# Shaping a nanobody for yeast HUB1

A lysine sits in a loop just beyond a helix of HUB1, a ubiquitin-like modifier from Saccharomycetales, offering a binder both a positive tip and a long hydrocarbon stem. The site extends from this loop across the helix to a neighbouring strand.

Target sequence: MIEVLVSDRMGQRVIVKCLPEDTVHDFKQVLAAQLKMDVSKISVSRGKNVLRDHITLDDYEIHNGTNLELYYL

Starting nanobody: QVQLQESGGGLVQAGGSLRLSCAASGYIDSIFATGWYRQAPGKEREFVAAIYDDGDTLYADSVKGRFTISRDNAKNTVYLQMNSLKPEDTAVYYCAALVQLDVERLYWGQGTQVTVSS

Predicted structure:
């Protein structure tokens, strides 16, 4: 189990408790549900790189305490 | 473990109605939200509607005003009332539950087919 931190430009933060083998797709669906949002209306990035749905968190080297950026579409 | 069983799918003419059911069993006390997604052939699975433990609801823009999600806590069952159905609503409908324990995860049902004929 890892805790991944997600922040938006308005300073809101959420923590997602997930597994390294989860895909970005799985992660975004959980995140959207926590935010009470349609998953089609969000994007998650690390720096300037928008994360691609089919890649796993561990393939992106996302670990416990990693910070990701949330963008609203 | 959480298990979800969908029912209520079928064939209906355009303009008709169906009610889908999603019965939850297993470790259900940790369910924060239950919702519906759908997938048409050759398309990606898309969000339809959700109901949260506090009673809040959320709908995709394409179904607002036509679909209503509700919950019967005594039966651990979530319903999707689908009115004014269109051929574009044809899809396999999946129930999903957000479980918040050590890991936050969506659990999925097996799906139920909804076919709307013109």
């Amino acid at each position: 189990m890892i805790e991944v931190l997600v922040s938006d430009r308005m300073g809101q933060r959420v923590i997602v408790k997930c597994l390294p083998e989860d895909t970005v797709h799985d992660f975004k669906q959980v995140l959207a549900a926590q935010l009470k949002m349609d998953v089609s209306k969000i994007s998650v990035s690390r720096g300037k790189n928008v994360l691609r749905d089919h890649i796993t968190l561990d393939d992106y080297e996302i670990h416990n305490g990693t910070n990701l950026e949330l963008y609203y579409l | 473990q959480v298990q979800l069983q969908e029912s209520g799918g079928g064939l209906v003419q355009a303009g008709g109605s169906l009610r889908l059911s999603c019965a939850a069993s297993g470790y259900i006390d940790s369910i924060f939200a239950t919702g519906w997604y759908r997938q048409a052939p050759g398309k990606e699975r898309e969000f339809v509607a959700a109901i949260y433990d506090d009673g809040d609801t959320l709908y995709a823009d394409s179904v607002k005003g036509r679909f209503t999600i509700s919950r019967d806590n005594a039966k651990n069952t979530v319903y999707l009332q689908m009115n004014s159905l269109k051929p574009e609503d044809t899809a396999v409908y999946y129930c999903a539950a957000l479980v918040q324990l050590d890991v936050e995860r969506l659990y999925w049902g097996q799906g139920t087919q909804v076919t709307v004929s013109s």

All structures and binding outcomes here are computational estimates, not measurements. Numbering is sequential along each chain, with no antibody scheme.

Initially, the binder's CDR2 surrounds that lysine, Lys36: Asp54 and Asp56 form salt bridges, while Tyr52 and Leu58 rest against it. In CDR3, Leu98 and Leu106 meet the target helix, and Val103 and Glu104 lie along the strand. Each variant is built on and compared with the current lead, the best design so far.

## 1. Y52D, D56E and D102S

Together, Y52D, D56E and D102S are predicted to diminish binding sharply. In the lead, binder Tyr52 hydrogen-bonds to the backbone of target Ala33 and joins Asp56 against target Lys36, while binder Asp102 only grazes the surface. The variant has no reliable bound model. Losing the aromatic ring may matter, but no mutation is isolated.

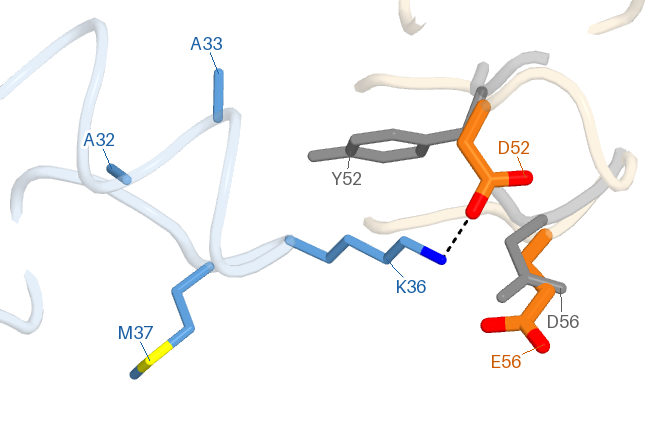
Y52D and D56E, with old side chains gray, new ones orange, and target Ala32, Ala33, Lys36 and Met37 blue. Only one of the repeated predictions is pictured each time, with dashes for its possible hydrogen bonds; some don't hold up in repeat predictions, and the text doesn't count them.

## 2. R105Y

On its own, R105Y in CDR3 is predicted to greatly diminish binding. The arginine only brushes target Leu19 and Val30. Tyrosine settles against Leu19, and the binder's framework Tyr37 gains packing and a hydrogen bond with target Gln29. These added contacts do not explain the loss.

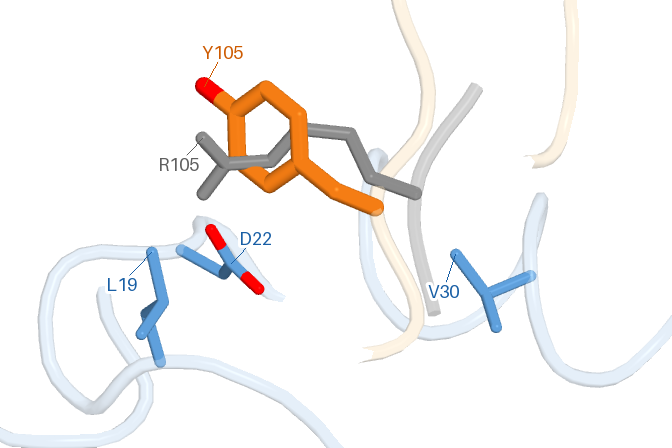
R105Y beside target Leu19, Asp22 and Val30.

## 3. L98V

The CDR3 mutation L98V is predicted to boost binding, and this variant becomes the current lead. Valine covers target Val30 and Ala33 as leucine does. Binder Phe32 now reaches target Ala33 and Gln34, and binder Tyr37 hydrogen-bonds to target Gln29, although some contacts elsewhere lapse. The shorter side chain may let its neighbours approach the helix.

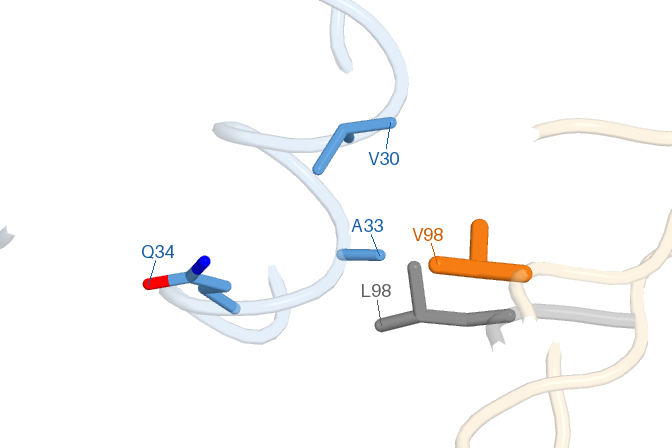
L98V with target Val30, Ala33 and Gln34.

## 4. L58H and L106E

Pairing L58H with L106E is predicted to diminish binding severely. The lead's Leu58 lies against target Met37, and its Leu106 against target Asp26 and Gln29. The variant cannot be placed with confidence. Both mutations replace hydrocarbon with polar groups, and the glutamate could also be repelled by Asp26.

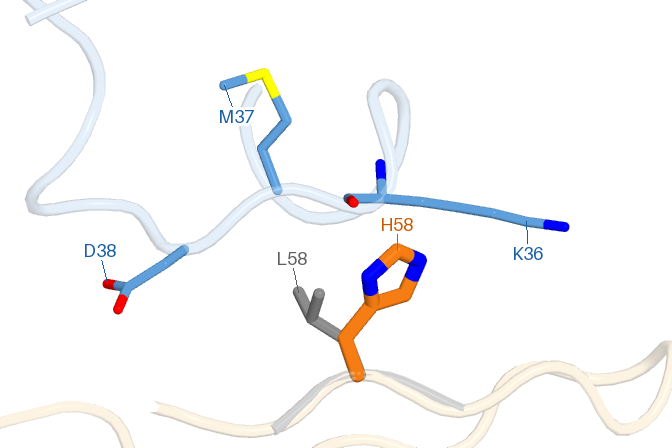
L58H laid onto the earlier design's pose, near target Lys36, Met37 and Asp38.

## 5. L58Q, V98H and R105W

With L58Q, V98H and R105W, predicted binding is greatly diminished. Binder Leu58 and Val98 ordinarily cover nonpolar target side chains, Met37 for the former and Val30 and Ala33 for the latter, while binder Arg105 is peripheral. No dependable complex emerges, so the loss of that hydrophobic cover is only a possible cause.

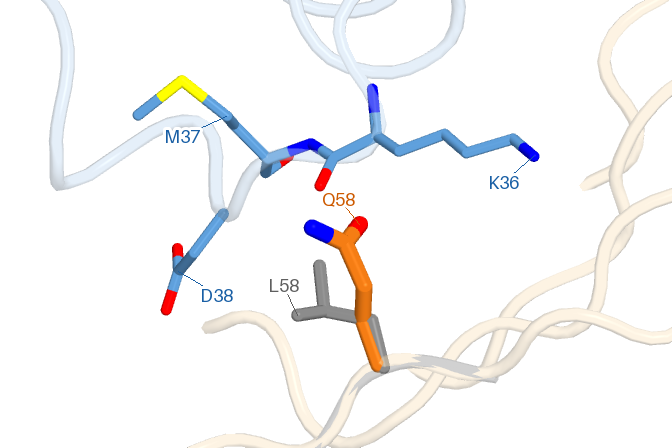
L58Q superimposed on the earlier design's pose, with target Lys36, Met37 and Asp38.

## 6. V98Y and E104Y

V98Y and E104Y are jointly predicted to boost binding, and both are carried forward. Binder position 98 shifts its packing from target Val30 and Ala33 to Ala33 and Gln34. Binder Tyr104 keeps the backbone hydrogen bond to target Lys17, trading glutamate's Val30 contact and Gln34 hydrogen bond for packing on target Val16, Lys17 and Gln34.

Binder Tyr52 also regains its bond to target Ala33. The larger rings plausibly fill the space between helix and strand, though neither can take sole credit.

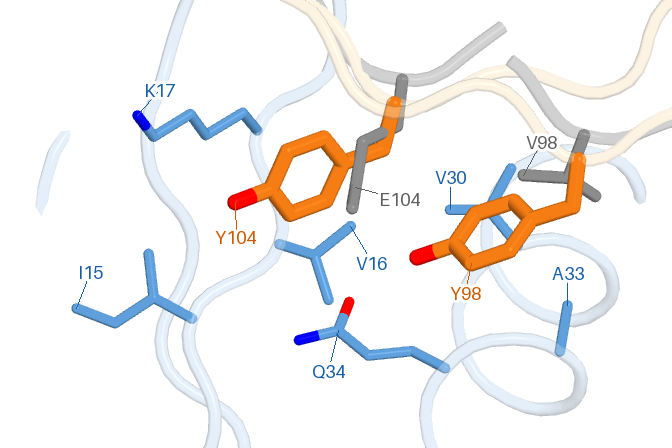
E104Y and V98Y among target Val16, Lys17, Val30, Ala33 and Gln34.

## 7. Y98S and L106N

Combining Y98S and L106N is predicted to diminish binding steeply. The lead's Tyr98 leans on target Ala33 and Gln34, and its Leu106 on target Gln29. Serine and asparagine scarcely reach the helix, suggesting that small polar side chains leave too much of it uncovered.

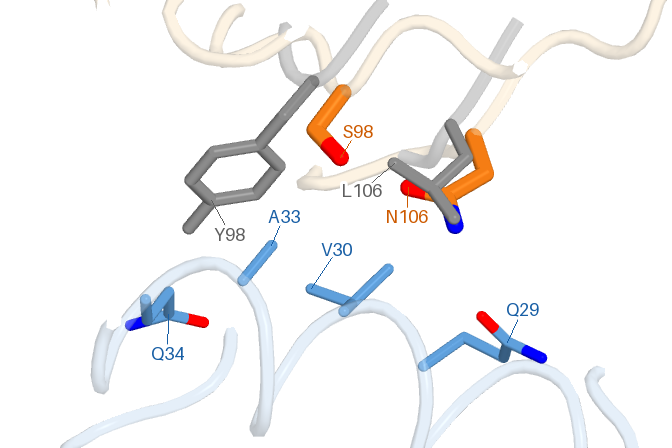
L106N and Y98S facing target Gln29, Val30, Ala33 and Gln34.

## 8. Y98L and V103S

Y98L with V103S is predicted to strongly diminish binding. Binder Leu98 touches target Val30 in place of Ala33 and Gln34. Binder Ser103 meets target Lys17, abandoning valine's patch of Met1, Cys18 and Leu19. Packing changes on both helix and strand, so either mutation could contribute.

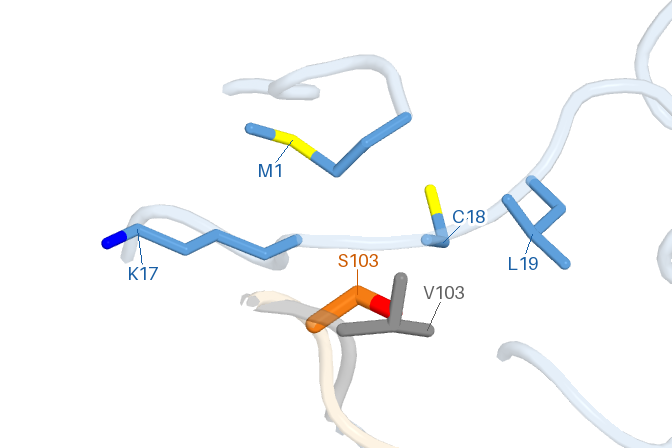
V103S near target Met1, Lys17, Cys18 and Leu19.

## 9. D56T, Y98W and Y104E

The combination of D56T, Y98W and Y104E is predicted to diminish binding. Binder Thr56 replaces a salt bridge to target Lys36 with a hydrogen bond, while Trp98 retains tyrosine's helix partners. Binder Glu104 recovers its bond to target Gln34 but lacks the ring's packing on the strand. The lost charge pairing or packing may be responsible.

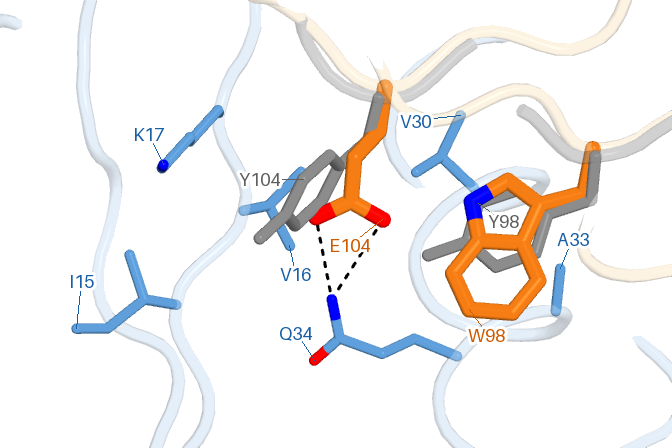
Y104E and Y98W with target Val16, Lys17, Val30, Ala33 and Gln34.

## 10. Y104F

Removing a hydroxyl through Y104F is predicted to diminish binding sharply. Phenylalanine keeps tyrosine's partners and adds target Val30, although binder Tyr98 loses contact with target Gln34. Such modest changes do not account for so large an effect. One possibility is that this position, beside the Gln34 amide, prefers a polar group.

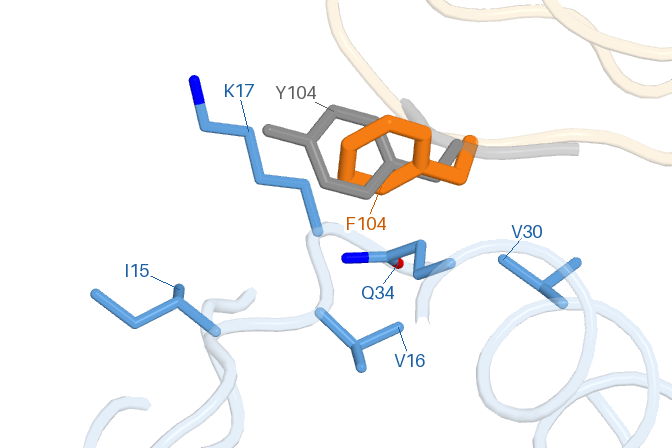
Y104F amid target Val16, Lys17, Val30 and Gln34.

## 11. D102E

D102E is predicted to leave binding about the same, and the lead stays. Either acid at this CDR3 position merely skims target Met1 and Lys17. With charge preserved, the extra methylene appears to have little to act on.

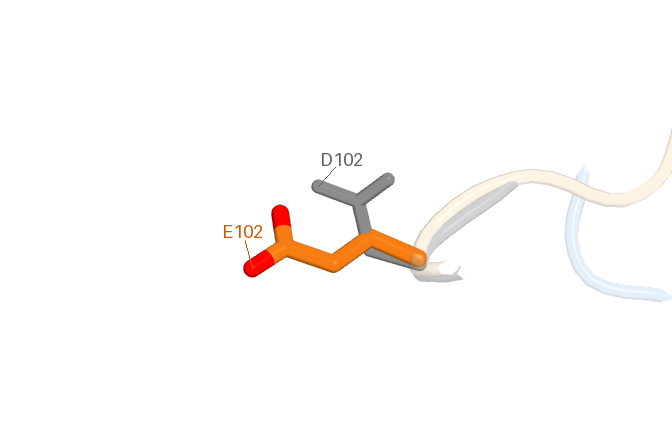
D102E, with no target residue near enough to draw.

## 12. S30R, Y98L and Y104F

Introducing S30R, Y98L and Y104F is predicted to greatly diminish binding. Binder position 30, in CDR1, makes no lasting contact before or after. Binder Leu98 hardly reaches the helix, and Phe104 gives up target Val16 and Lys17, including the backbone hydrogen bond. A loosened CDR3 seems the likeliest explanation.

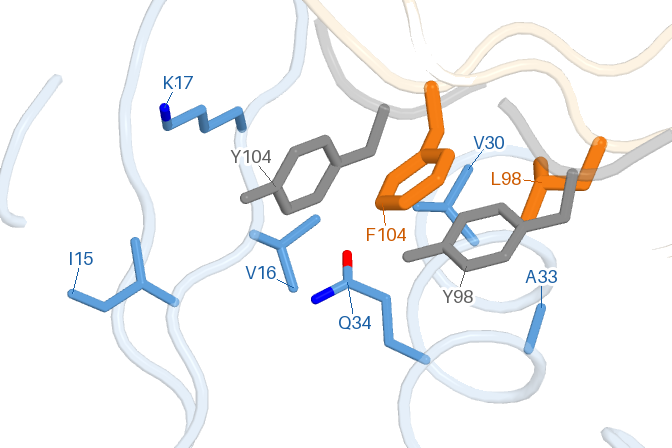
Y104F and Y98L beside target Val16, Lys17, Val30, Ala33 and Gln34.

## 13. V103S

V103S alone is predicted to diminish binding severely. Valine nestles against target Met1, Cys18 and Leu19, whereas serine only brushes Met1. Other contacts also disappear, including the lead's salt bridge from Arg105 to target Asp22. Isolating this mutation from variant 8 suggests that the patch needs a hydrophobic partner.

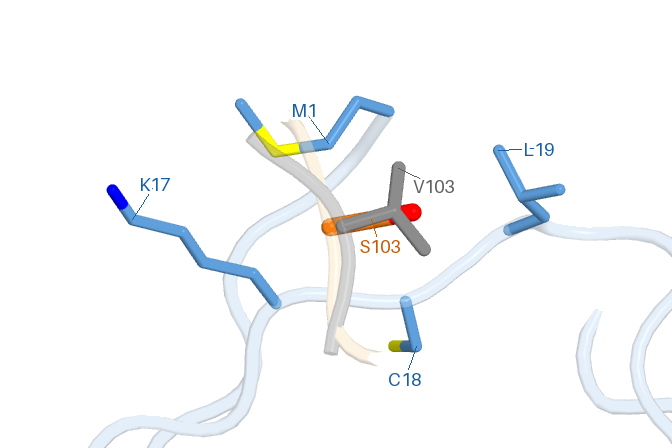
V103S facing target Met1, Lys17, Cys18 and Leu19.

## 14. D56Y and Y104H

After D56Y and Y104H, predicted binding is essentially unchanged, and neither is kept. Binder Tyr56 still lies against target Lys36 but cannot form a salt bridge. Binder His104 packs less widely than tyrosine, yet adds hydrogen bonds to target Gln34 and the Lys17 backbone. Gains and losses may cancel.

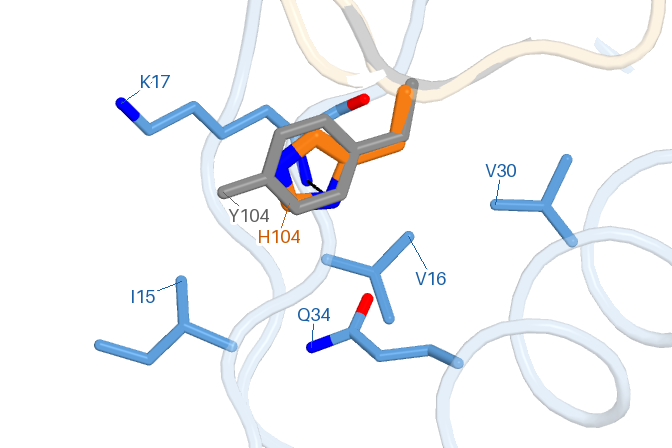
Y104H with target Val16, Lys17, Val30 and Gln34.

## 15. Y104D

Y104D makes little difference to predicted binding, so the lead retains tyrosine. Aspartate loses packing on target Val16 and Gln34, but keeps the backbone pairing with Lys17 and adds a side-chain bond to that backbone. Binder Tyr98 also hydrogen-bonds to target Gln34. Polar interactions apparently can stand in for the ring.

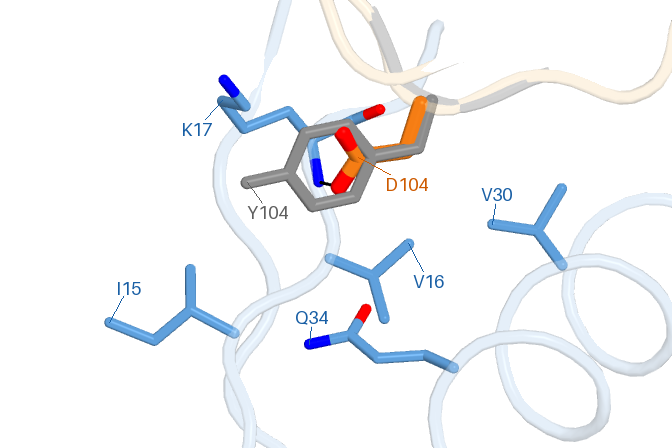
Y104D beside target Val16, Lys17, Val30 and Gln34.

## 16. Y98L and Y104F

Y98L plus Y104F is predicted to diminish binding steeply. Binder Leu98 shifts to target Val30, Phe104 loses its hold on the strand, and binder Tyr52 loses its bond to target Ala33. This resembles variant 12, showing that the predicted loss does not require S30R.

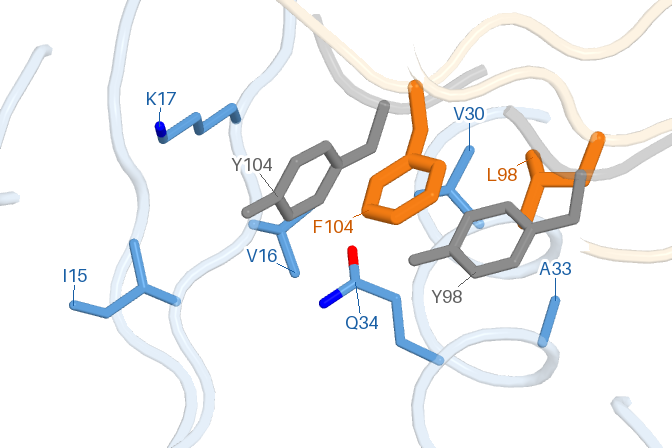
Y104F and Y98L near target Val16, Lys17, Val30, Ala33 and Gln34.

## 17. Y52R, L101Y and R105Y

Taken together, Y52R, L101Y and R105Y are predicted to strongly diminish binding. In the lead, Tyr52 rests on target Ala33 and Lys36, Leu101 grazes target Lys17, and Arg105 pairs with target Asp22. The variant's placement is uncertain. An arginine near Lys36 could cause repulsion, and R105Y is already unfavorable alone in variant 2.

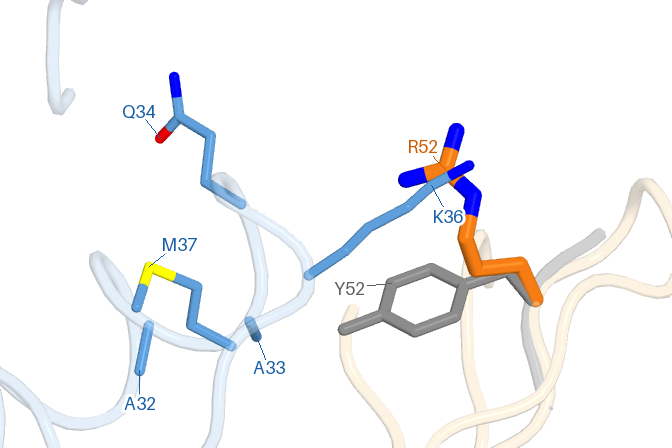
Y52R laid onto the earlier design's pose, near target Ala33, Gln34, Lys36 and Met37.

## 18. L58I, L101G and L106F

L58I, L101G and L106F are predicted to boost binding as a set, giving a new current lead. Binder Ile58 preserves leucine's contacts with target Lys36 and Met37, while Gly101 gives up only a marginal touch. Binder Phe106 extends beyond target Gln29 to Val30 and Ala33, and binder Tyr98 and Tyr104 also reach Val30.

Broader helix coverage may outweigh the lost salt bridge between binder Arg105 and target Asp22, but the mutations' separate effects are unknown.

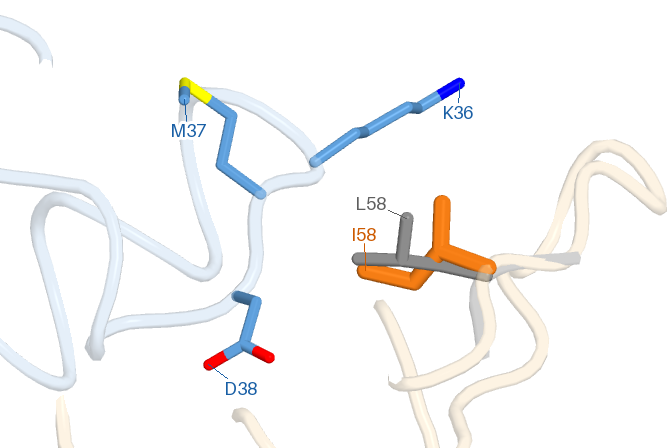
L58I beside target Lys36, Met37 and Asp38.

## 19. Y52S and I58Y

Changing CDR2 through Y52S and I58Y is predicted to greatly diminish binding. The lead's Tyr52 and Ile58 together cover target Ala33, Lys36 and Met37. Serine may leave a gap and the new tyrosine may crowd the loop, though no trustworthy bound model is available to check either idea.

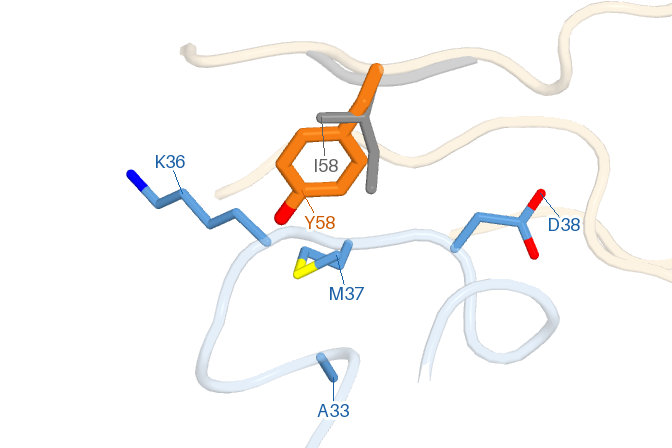
I58Y superimposed on the earlier design's pose, with target Ala33, Lys36, Met37 and Asp38.

## What HUB1 wants from a binder

The best design is variant 18, carrying L58I, L98Y, L101G, E104Y and L106F relative to the start. Its interface is confidently modelled, and its predicted binding is far better than the starting nanobody's.

Final sequence: QVQLQESGGGLVQAGGSLRLSCAASGYIDSIFATGWYRQAPGKEREFVAAIYDDGDTIYADSVKGRFTISRDNAKNTVYLQMNSLKPEDTAVYYCAAYVQGDVYRFYWGQGTQVTVSS

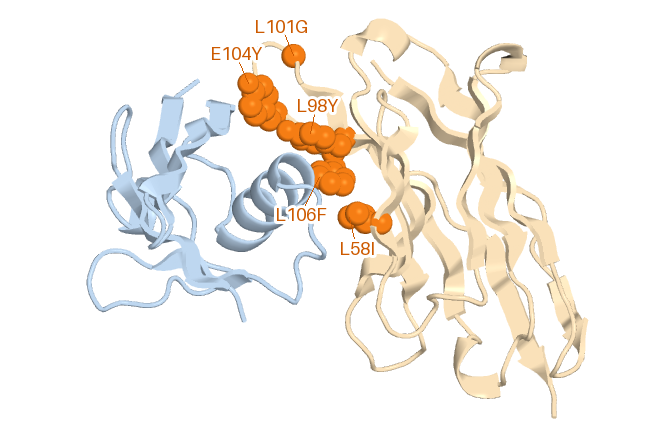
The final complex, with target pale blue, binder pale orange and side chains that differ from the start as orange spheres.

Around target Lys36, the predictions favor acids flanked by packing residues: binder Asp54 and Asp56 with Tyr52 and an aliphatic residue at 58. The Asp56 salt bridge appears dispensable in at least one combination. Framework Phe47, Asp61 and Trp108 meet target Asp38, Lys41 and Gln29, respectively, but are never varied.

On the helix, the predictions favor broad aromatic cover from binder Tyr98 and Phe106. Along the strand, they favor hydrophobic Val103 and a residue at 104 that pairs with the target's Lys17 backbone and carries a polar group, as tyrosine or aspartate does. They argue against serine at 103, phenylalanine at 104, and combinations that remove Tyr52, make position 58 polar or put small polar side chains at 98 and 106.